Researcher: The target is an SMI1/KNR4 family protein, with this sequence: MTDANHADADDLLRLTALCPPPMESGKSRSDPSEQTVRNIPGSHHNLVRTYGTGCFDEFLWIFATGADNVNLDIDAATSTTQSTLGLKDAPTLREALSRHHTTPEDLIQWGVTDNGDSLLWIPDGDPAGWPTAVIQAGQLDFAISPRSSTGVVLDLLTGALRLRFFPDDFPSSHPEFSPNPYT

The starting binder is this nanobody: EVQLVESGGGLVQPGGSLRLSCAASGFALALAGIAWFRQAPGKEREGVSGIDNDDEKTYYADSVKGRFTISSDNAKNTVYLQMNSLRPEDTAVYYCARPSPVGQDDYSAEDMKYWGKGTLVTVSS

Predicted complex (target, then binder):
Amino acid sequence: MTDANHADADDLLRLTALCPPPMESGKSRSDPSEQTVRNIPGSHHNLVRTYGTGCFDEFLWIFATGADNVNLDIDAATSTTQSTLGLKDAPTLREALSRHHTTPEDLIQWGVTDNGDSLLWIPDGDPAGWPTAVIQAGQLDFAISPRSSTGVVLDLLTGALRLRFFPDDFPSSHPEFSPNPYT
Amino acid sequence: EVQLVESGGGLVQPGGSLRLSCAASGFALALAGIAWFRQAPGKEREGVSGIDNDDEKTYYADSVKGRFTISSDNAKNTVYLQMNSLRPEDTAVYYCARPSPVGQDDYSAEDMKYWGKGTLVTVSS
């Protein structure tokens, strides 16, 4: 627990050095509410408090609990994506997730790419240790990272994680964060 | 990398039919809505029809309801617009577009991020 929290704080520090938050993001409206009953990694709350809702490189969107925009709200997006995944026969994904004692219908979405690819926690055990599944839009391909949201964002923006179904021009050489322009 | 390519435009007589195709690449249609827009000479671009892959809900502008039908074939990653009972006022360049996944209005032009190059439909005798 303490080692995972330390690594997550280091990841956030490195991320802010690489991709500084907007000047006004410190007034994030994202906060835990009584209506949010879903346990999520504390590191994600810290990520959203630091940046607010919005996207990295106009491509990688991060979600929050209690977001005003329901398409950026973790609970609403999770419900939609779980329904969509339930409509598809995905035996390779189901086999991969079974190694984490999880099914696609259990996944908790924390992000989306501008192409519609989903970034979701695999909720096996303590939230601080949840890995991330990245599922290509249309469920044609996927990847599993052992890292949570902050670590995955950092790995994607540094190039430590490269996904064959992401566009060649992501990440940019100077990653930027843009607050959500949709209200 | 995301690309939308329209085809199937051409010259047709009033009362005729055309079928437009929008071939998508760089993303899968199963998770993304697609909308058709058109722009007649000297006019602003207007929404024509849309399909949301989430629940397969469809939308039609009042001017085309009952004449146009939108559909998708996810295996071919293609959206179709079947246009029947065509009228001269349907003459326009037709575009397909894909919205931002986080946009608030699924079928407005300002929520569209990727656009095709368009295909011309001319309805004339």

Where is the site?

Modeller: It spans strand residues including W61 and V112, a helical stretch from A76 to L87, and loop residues including N69 to L72, D114, N115 and Y182. Both chains are numbered sequentially, without an antibody scheme. All structures and binding effects here are computed, and none has been checked by experiment. The starting nanobody, our first parent, has no reliable pose.

Researcher: What does F27L/L31F/V102A/G103L do to it?

Modeller: Predicted binding is essentially unchanged. In CDR1, L27 meets the target's N115 and F31 its V112, while CDR3's A102 and L103 reach its Y182. These contacts bring no net gain, so the parent stays.

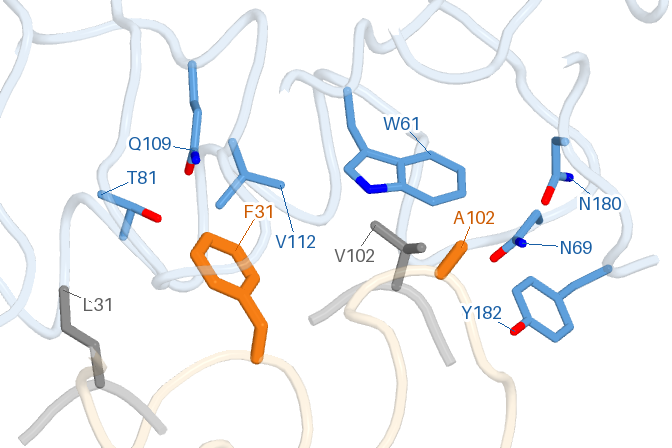
V102A and L31F near target W61, V112 and Y182, with old side chains gray, new ones orange and target residues blue. Here and below, any dashes link polar atoms that lie close in one sampled model; the text follows the consensus of the predictions, so the two can differ.

Researcher: And V102A/G103N?

Modeller: This also leaves predicted binding about the same. Shrinking one CDR3 residue and giving its neighbor an amide yields no dependable pose.

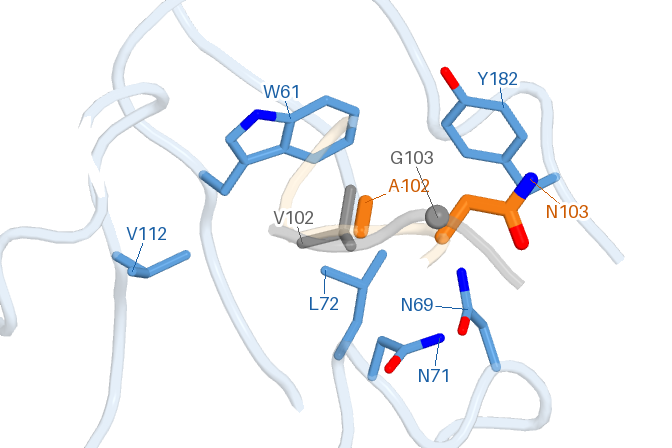
V102A and G103N with target W61, N69, N71 and Y182.

Researcher: What about G26S/V102M?

Modeller: The pair is predicted to impair binding. It adds a hydroxyl in CDR1 and a longer side chain in CDR3, but neither parent nor candidate docks reliably, so contacts cannot say why.

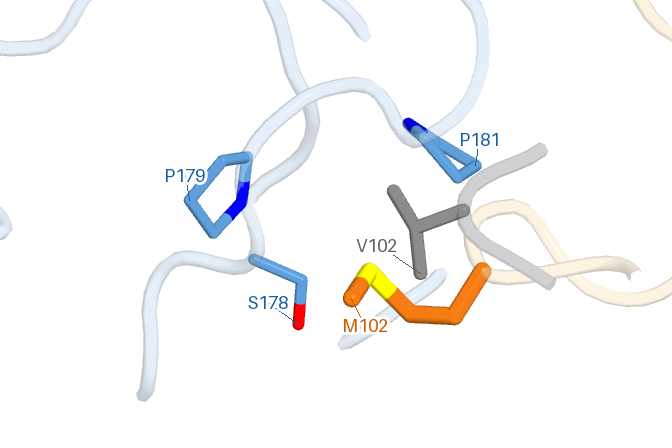
V102M near target S178, P179 and P181, with the old binder overlaid on the new pose.

Researcher: How does A30N/S100I/K113L/Y114E fare?

Modeller: It too is predicted to impair binding. CDR3 loses a positive charge and gains a negative one, but with the pose uncertain, no single mutation can be blamed.

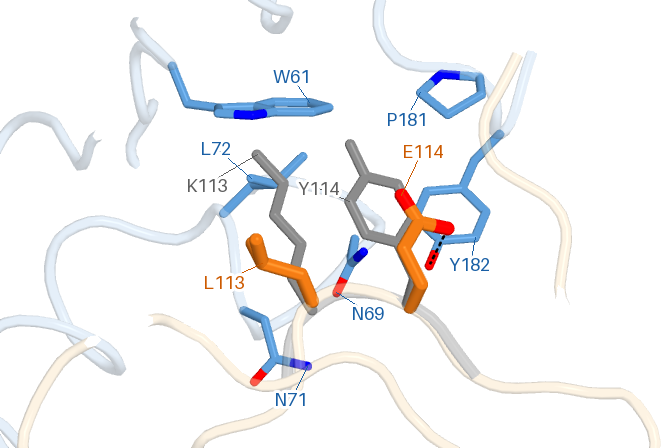
K113L and Y114E near target W61, L72 and Y182, with the old binder overlaid on the new pose.

Researcher: And R98H alone?

Modeller: Binding is predicted to be impaired. Histidine is shorter than arginine and mostly uncharged, which could matter at the base of CDR3, though there are no trustworthy contacts to compare.

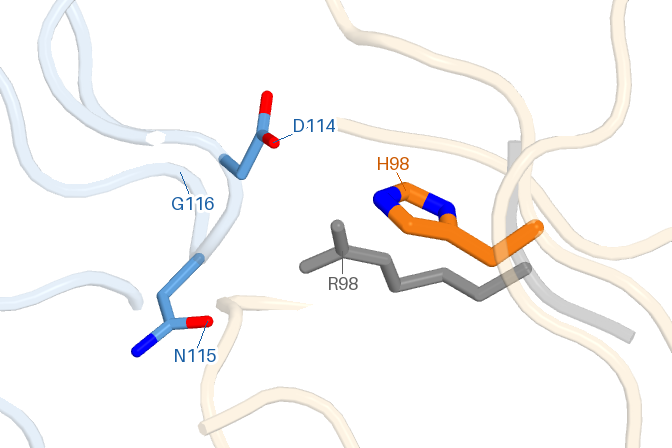
R98H with target D114, N115 and G116.

Researcher: What happens with F27H/A28E/P101I/G103N?

Modeller: This candidate is predicted to improve binding greatly and becomes the parent. A defined pose emerges, with CDR1's H27 against the target's P167 and E28 grazing its A137. In CDR3, N103 rests on target Y182, while I101 lies against target D114 and hydrogen bonds to it through the backbone. Replacing proline frees a backbone NH, which may help, but the four mutations share the credit.

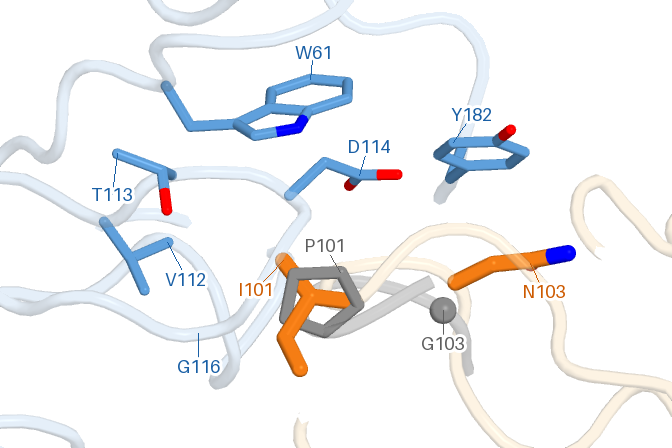
P101I and G103N with target W61, V112, D114 and Y182.

Researcher: From there, what does L29S/N53D/S100H/V102I do?

Modeller: It is predicted to impair binding severely, and the pose becomes unreliable. In the parent, L29 touches target N115, S100 hydrogen bonds to target D114, and V102 nestles among target W61, L72 and Y182; N53, in CDR2, has no lasting contact. Larger residues may crowd CDR3, but that effect is not isolated.

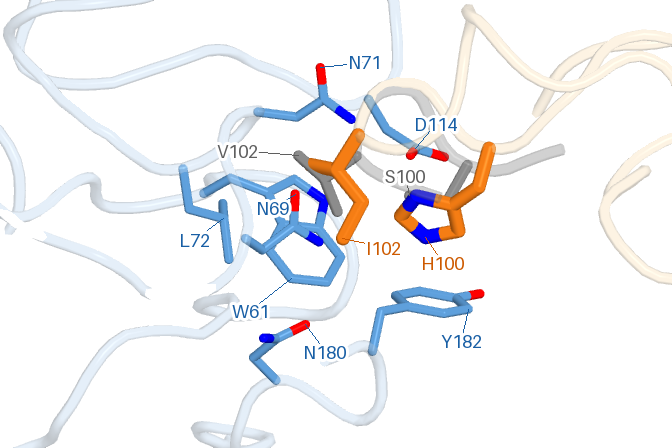
V102I and S100H with target W61, L72, D114 and Y182.

Researcher: And L29I by itself?

Modeller: The prediction is impaired binding. Position 29 leaves target N115, the pose shifts, and the binder's A30 loses its backbone hydrogen bond to N115. New contacts with target A137 and G138 do not compensate. Branching nearer the backbone may reshape CDR1.

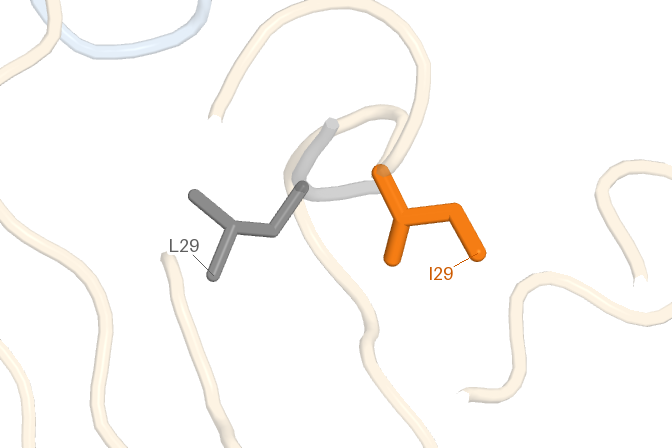
L29I, with the old binder overlaid on the new pose and no target residue close enough to draw.

Researcher: What about D54I/V102A?

Modeller: These are predicted to improve binding, and both carry forward. A102 keeps valine's contacts with target W61, L72 and Y182 and its backbone hydrogen bond to N69, so a methyl group seems sufficient. CDR2's position 54 sheds a charge and now brushes target T80, while the binder's E28 gains contact with Q139. Which mutation helps is unresolved.

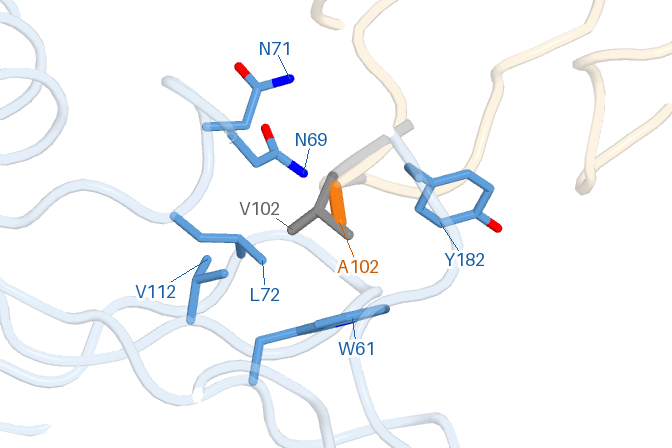
V102A with target W61, N69, L72 and Y182.

Researcher: How does I101F compare?

Modeller: It is predicted to impair binding sharply. The ring still meets target V112 and D114 and adds G116, but the backbone hydrogen bond switches from D114 to N71. The pose shifts, costing CDR1 its contacts with target P167 and Q139. Phenylalanine is probably too bulky here.

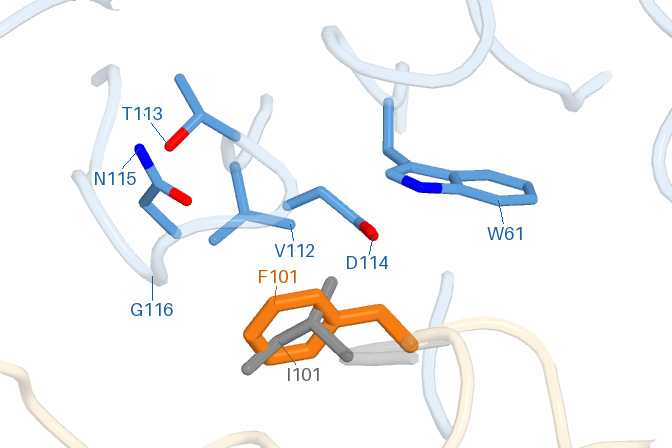
I101F with target V112, D114 and G116.

Researcher: And R98A?

Modeller: Binding is predicted to be heavily impaired. The parent's arginine hydrogen bonds to the backbone of target D114; alanine cannot reach, and no reliable pose remains. Together with R98H, this suggests a need for arginine's length and hydrogen bond donors.

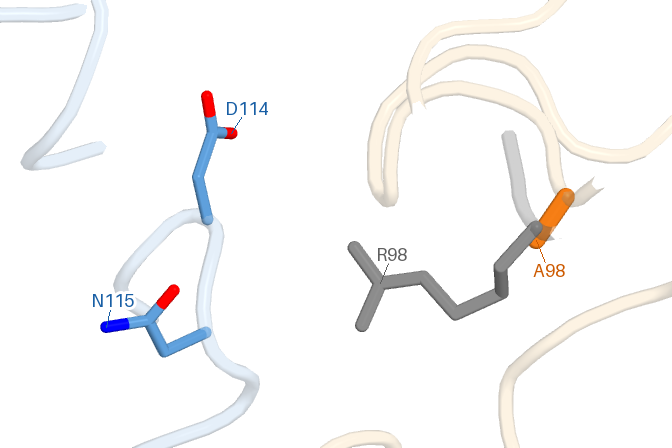
R98A with target D114 and N115.

Researcher: What does N103D/Y114G do?

Modeller: It is predicted to impair binding. D103 stays on target Y182 and adds a backbone hydrogen bond to N71, but glycine removes the packing and hydrogen bond between the binder's Y114 and the target's D114. CDR1's contacts also rearrange. Either the missing ring or the added charge could be responsible.

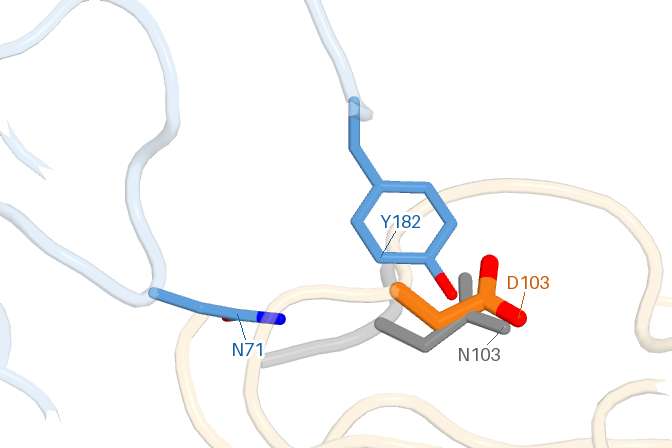
N103D with target N71 and Y182.

Researcher: And Q104K?

Modeller: Lysine is predicted to improve binding and joins the parent. The contacts do not explain this: CDR3's glutamine hydrogen bonds to target N69 and T183 and touches V70, whereas lysine only skims N71. A positive charge might suit this acidic target, but that is conjecture.

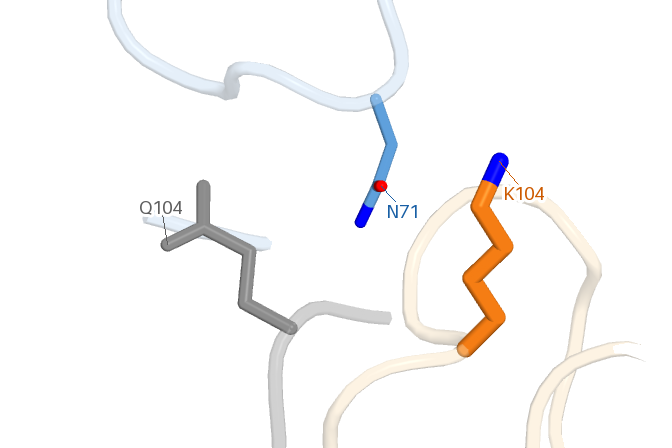
Q104K near target N71, with the old binder overlaid on the new pose.

Researcher: How about E28S/L29F/I54V/N103V?

Modeller: The set is predicted to impair binding greatly. S28 loses glutamate's hydrogen bond to target Q139, although F29 and V103 retain contact with N115 and Y182, and V54 newly meets V70 and N71. The pose shifts, separating the binder's H27 from P167 and S100 from Y182. The cost cannot be assigned to one mutation.

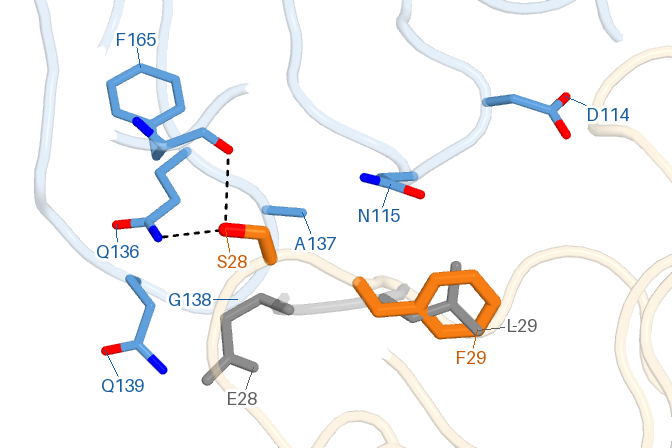
E28S and L29F with target N115, A137 and Q139.

Researcher: What does G33S do?

Modeller: It is predicted to impair binding strongly, though neither residue at this CDR1 position holds a target contact. The binder's A30 loses its backbone hydrogen bond to target N115, and its Y114 stops packing against D114, while I101 gains W61. The effect is presumably indirect, through loop shape.

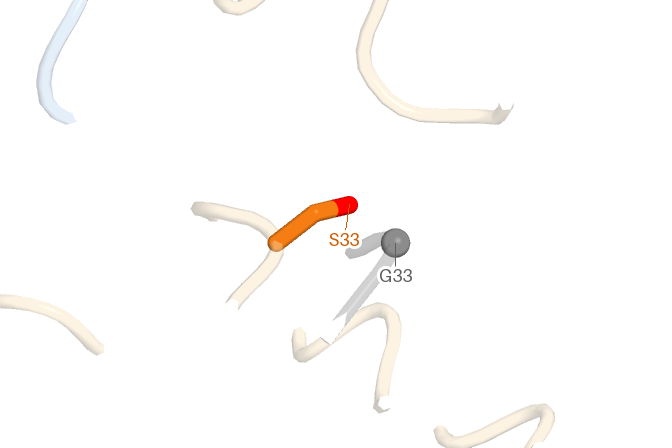
G33S, with no target residue close enough to draw.

Researcher: And G33S/D52N?

Modeller: Together they are predicted to improve binding, and both are kept. CDR2's aspartate has no stable contact, but N52 hydrogen bonds to target N71, which S33 lightly touches. The pose shifts: the binder's H27 trades P167 for N115, and E28 trades its Q139 hydrogen bond for a salt bridge with K88. Since G33S alone is unfavorable, D52N makes the difference, perhaps because an amide can both donate and accept hydrogen bonds. Whether serine contributes is unknown.

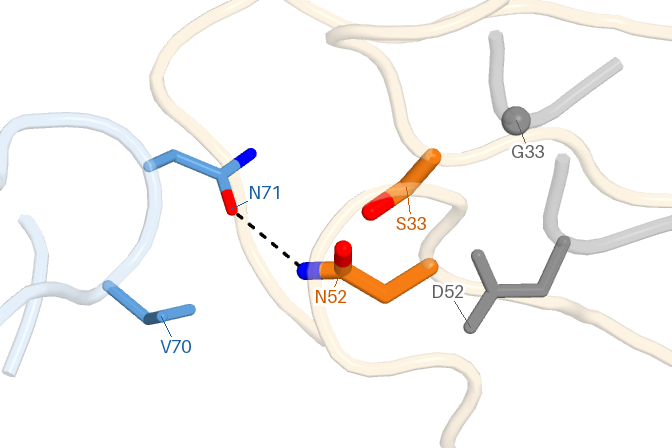
D52N and G33S with target V70 and N71.

Researcher: What about I101S/N103G?

Modeller: A large impairment of binding is predicted. Serine hydrogen bonds to target T113 and D114 but gives up isoleucine's packing against W61 and V112, and glycine hardly reaches Y182. The binder's R98 also loses its salt bridge to D114, and S100 its hydrogen bond. The new polar contacts apparently cannot offset the pair's losses.

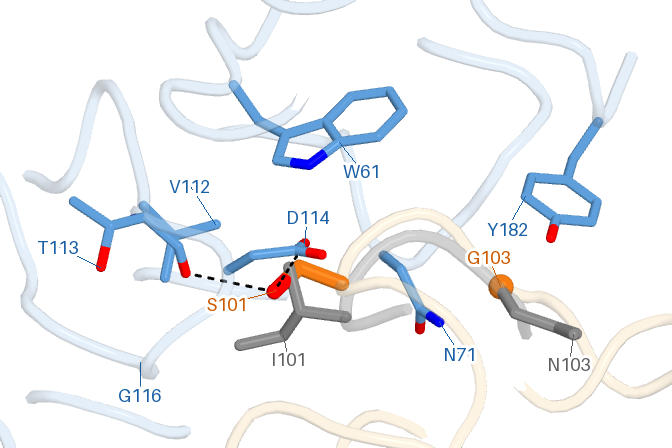
I101S and N103G with target W61, V112, T113, D114 and Y182.

Researcher: And L31E?

Modeller: It is predicted to impair binding substantially. CDR1's leucine lies against A77 and T80 on the target's helix, whereas glutamate merely grazes G116. The binder's N52 and I54 also lose their hold on target N71. A charge probably suits that small, uncharged patch poorly.

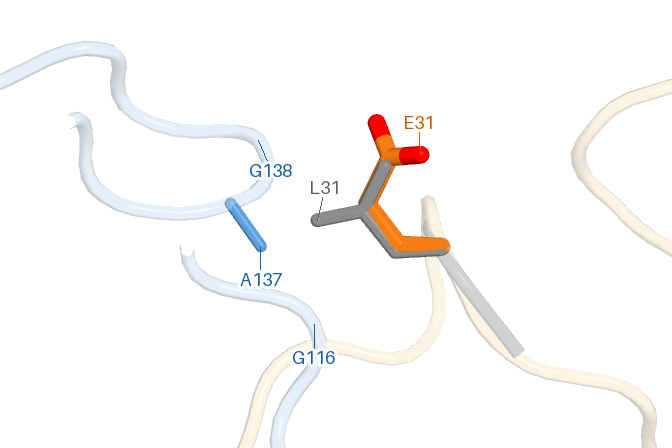
L31E with target G116, A137 and G138.

Researcher: Which design comes out best overall?

Modeller: The one carrying F27H/A28E/G33S/D52N/D54I/P101I/V102A/G103N/Q104K. It has a confidently modelled interface and is predicted to bind far better than the start. Its sequence is: EVQLVESGGGLVQPGGSLRLSCAASGHELALASIAWFRQAPGKEREGVSGINNIDEKTYYADSVKGRFTISSDNAKNTVYLQMNSLRPEDTAVYYCARPSIANKDDYSAEDMKYWGKGTLVTVSS

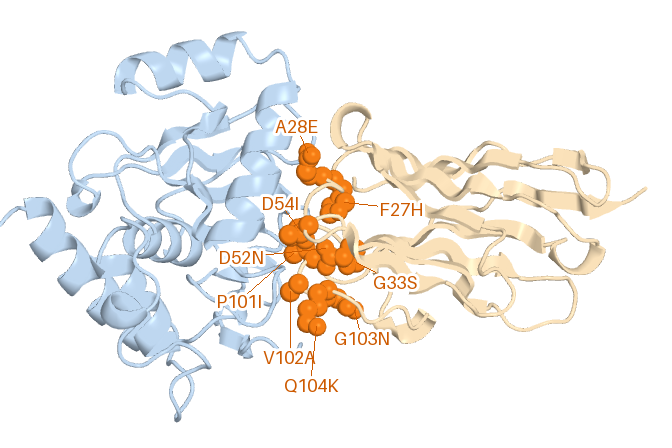
The final complex, with the target pale blue, the binder pale orange and side chains that differ from the start as orange spheres.

Researcher: So what does this target want from a binder?

Modeller: The predictions favor a CDR3 that surrounds target D114 with polar partners: R98 and K113 for salt bridges, and S100 for a hydrogen bond. Beside them, they favor a medium-sized aliphatic residue at 101 against target W61 and V112, and a small one at 102 among W61, L72 and Y182. N103 covers target Y182, and K104 ends up against N69 and T183.

Around that core, the preferred binder has leucine at 31 on the target's helix, an amide at 52 for N71 with I54 alongside, E28 facing K88, and H27 and Y114 hydrogen bonding to N115. Several of these are supported only in combination.

The predictions argue against replacing R98 with a shorter residue, an aromatic ring at 101, an acid at 31, isoleucine at 29, and S33 without N52.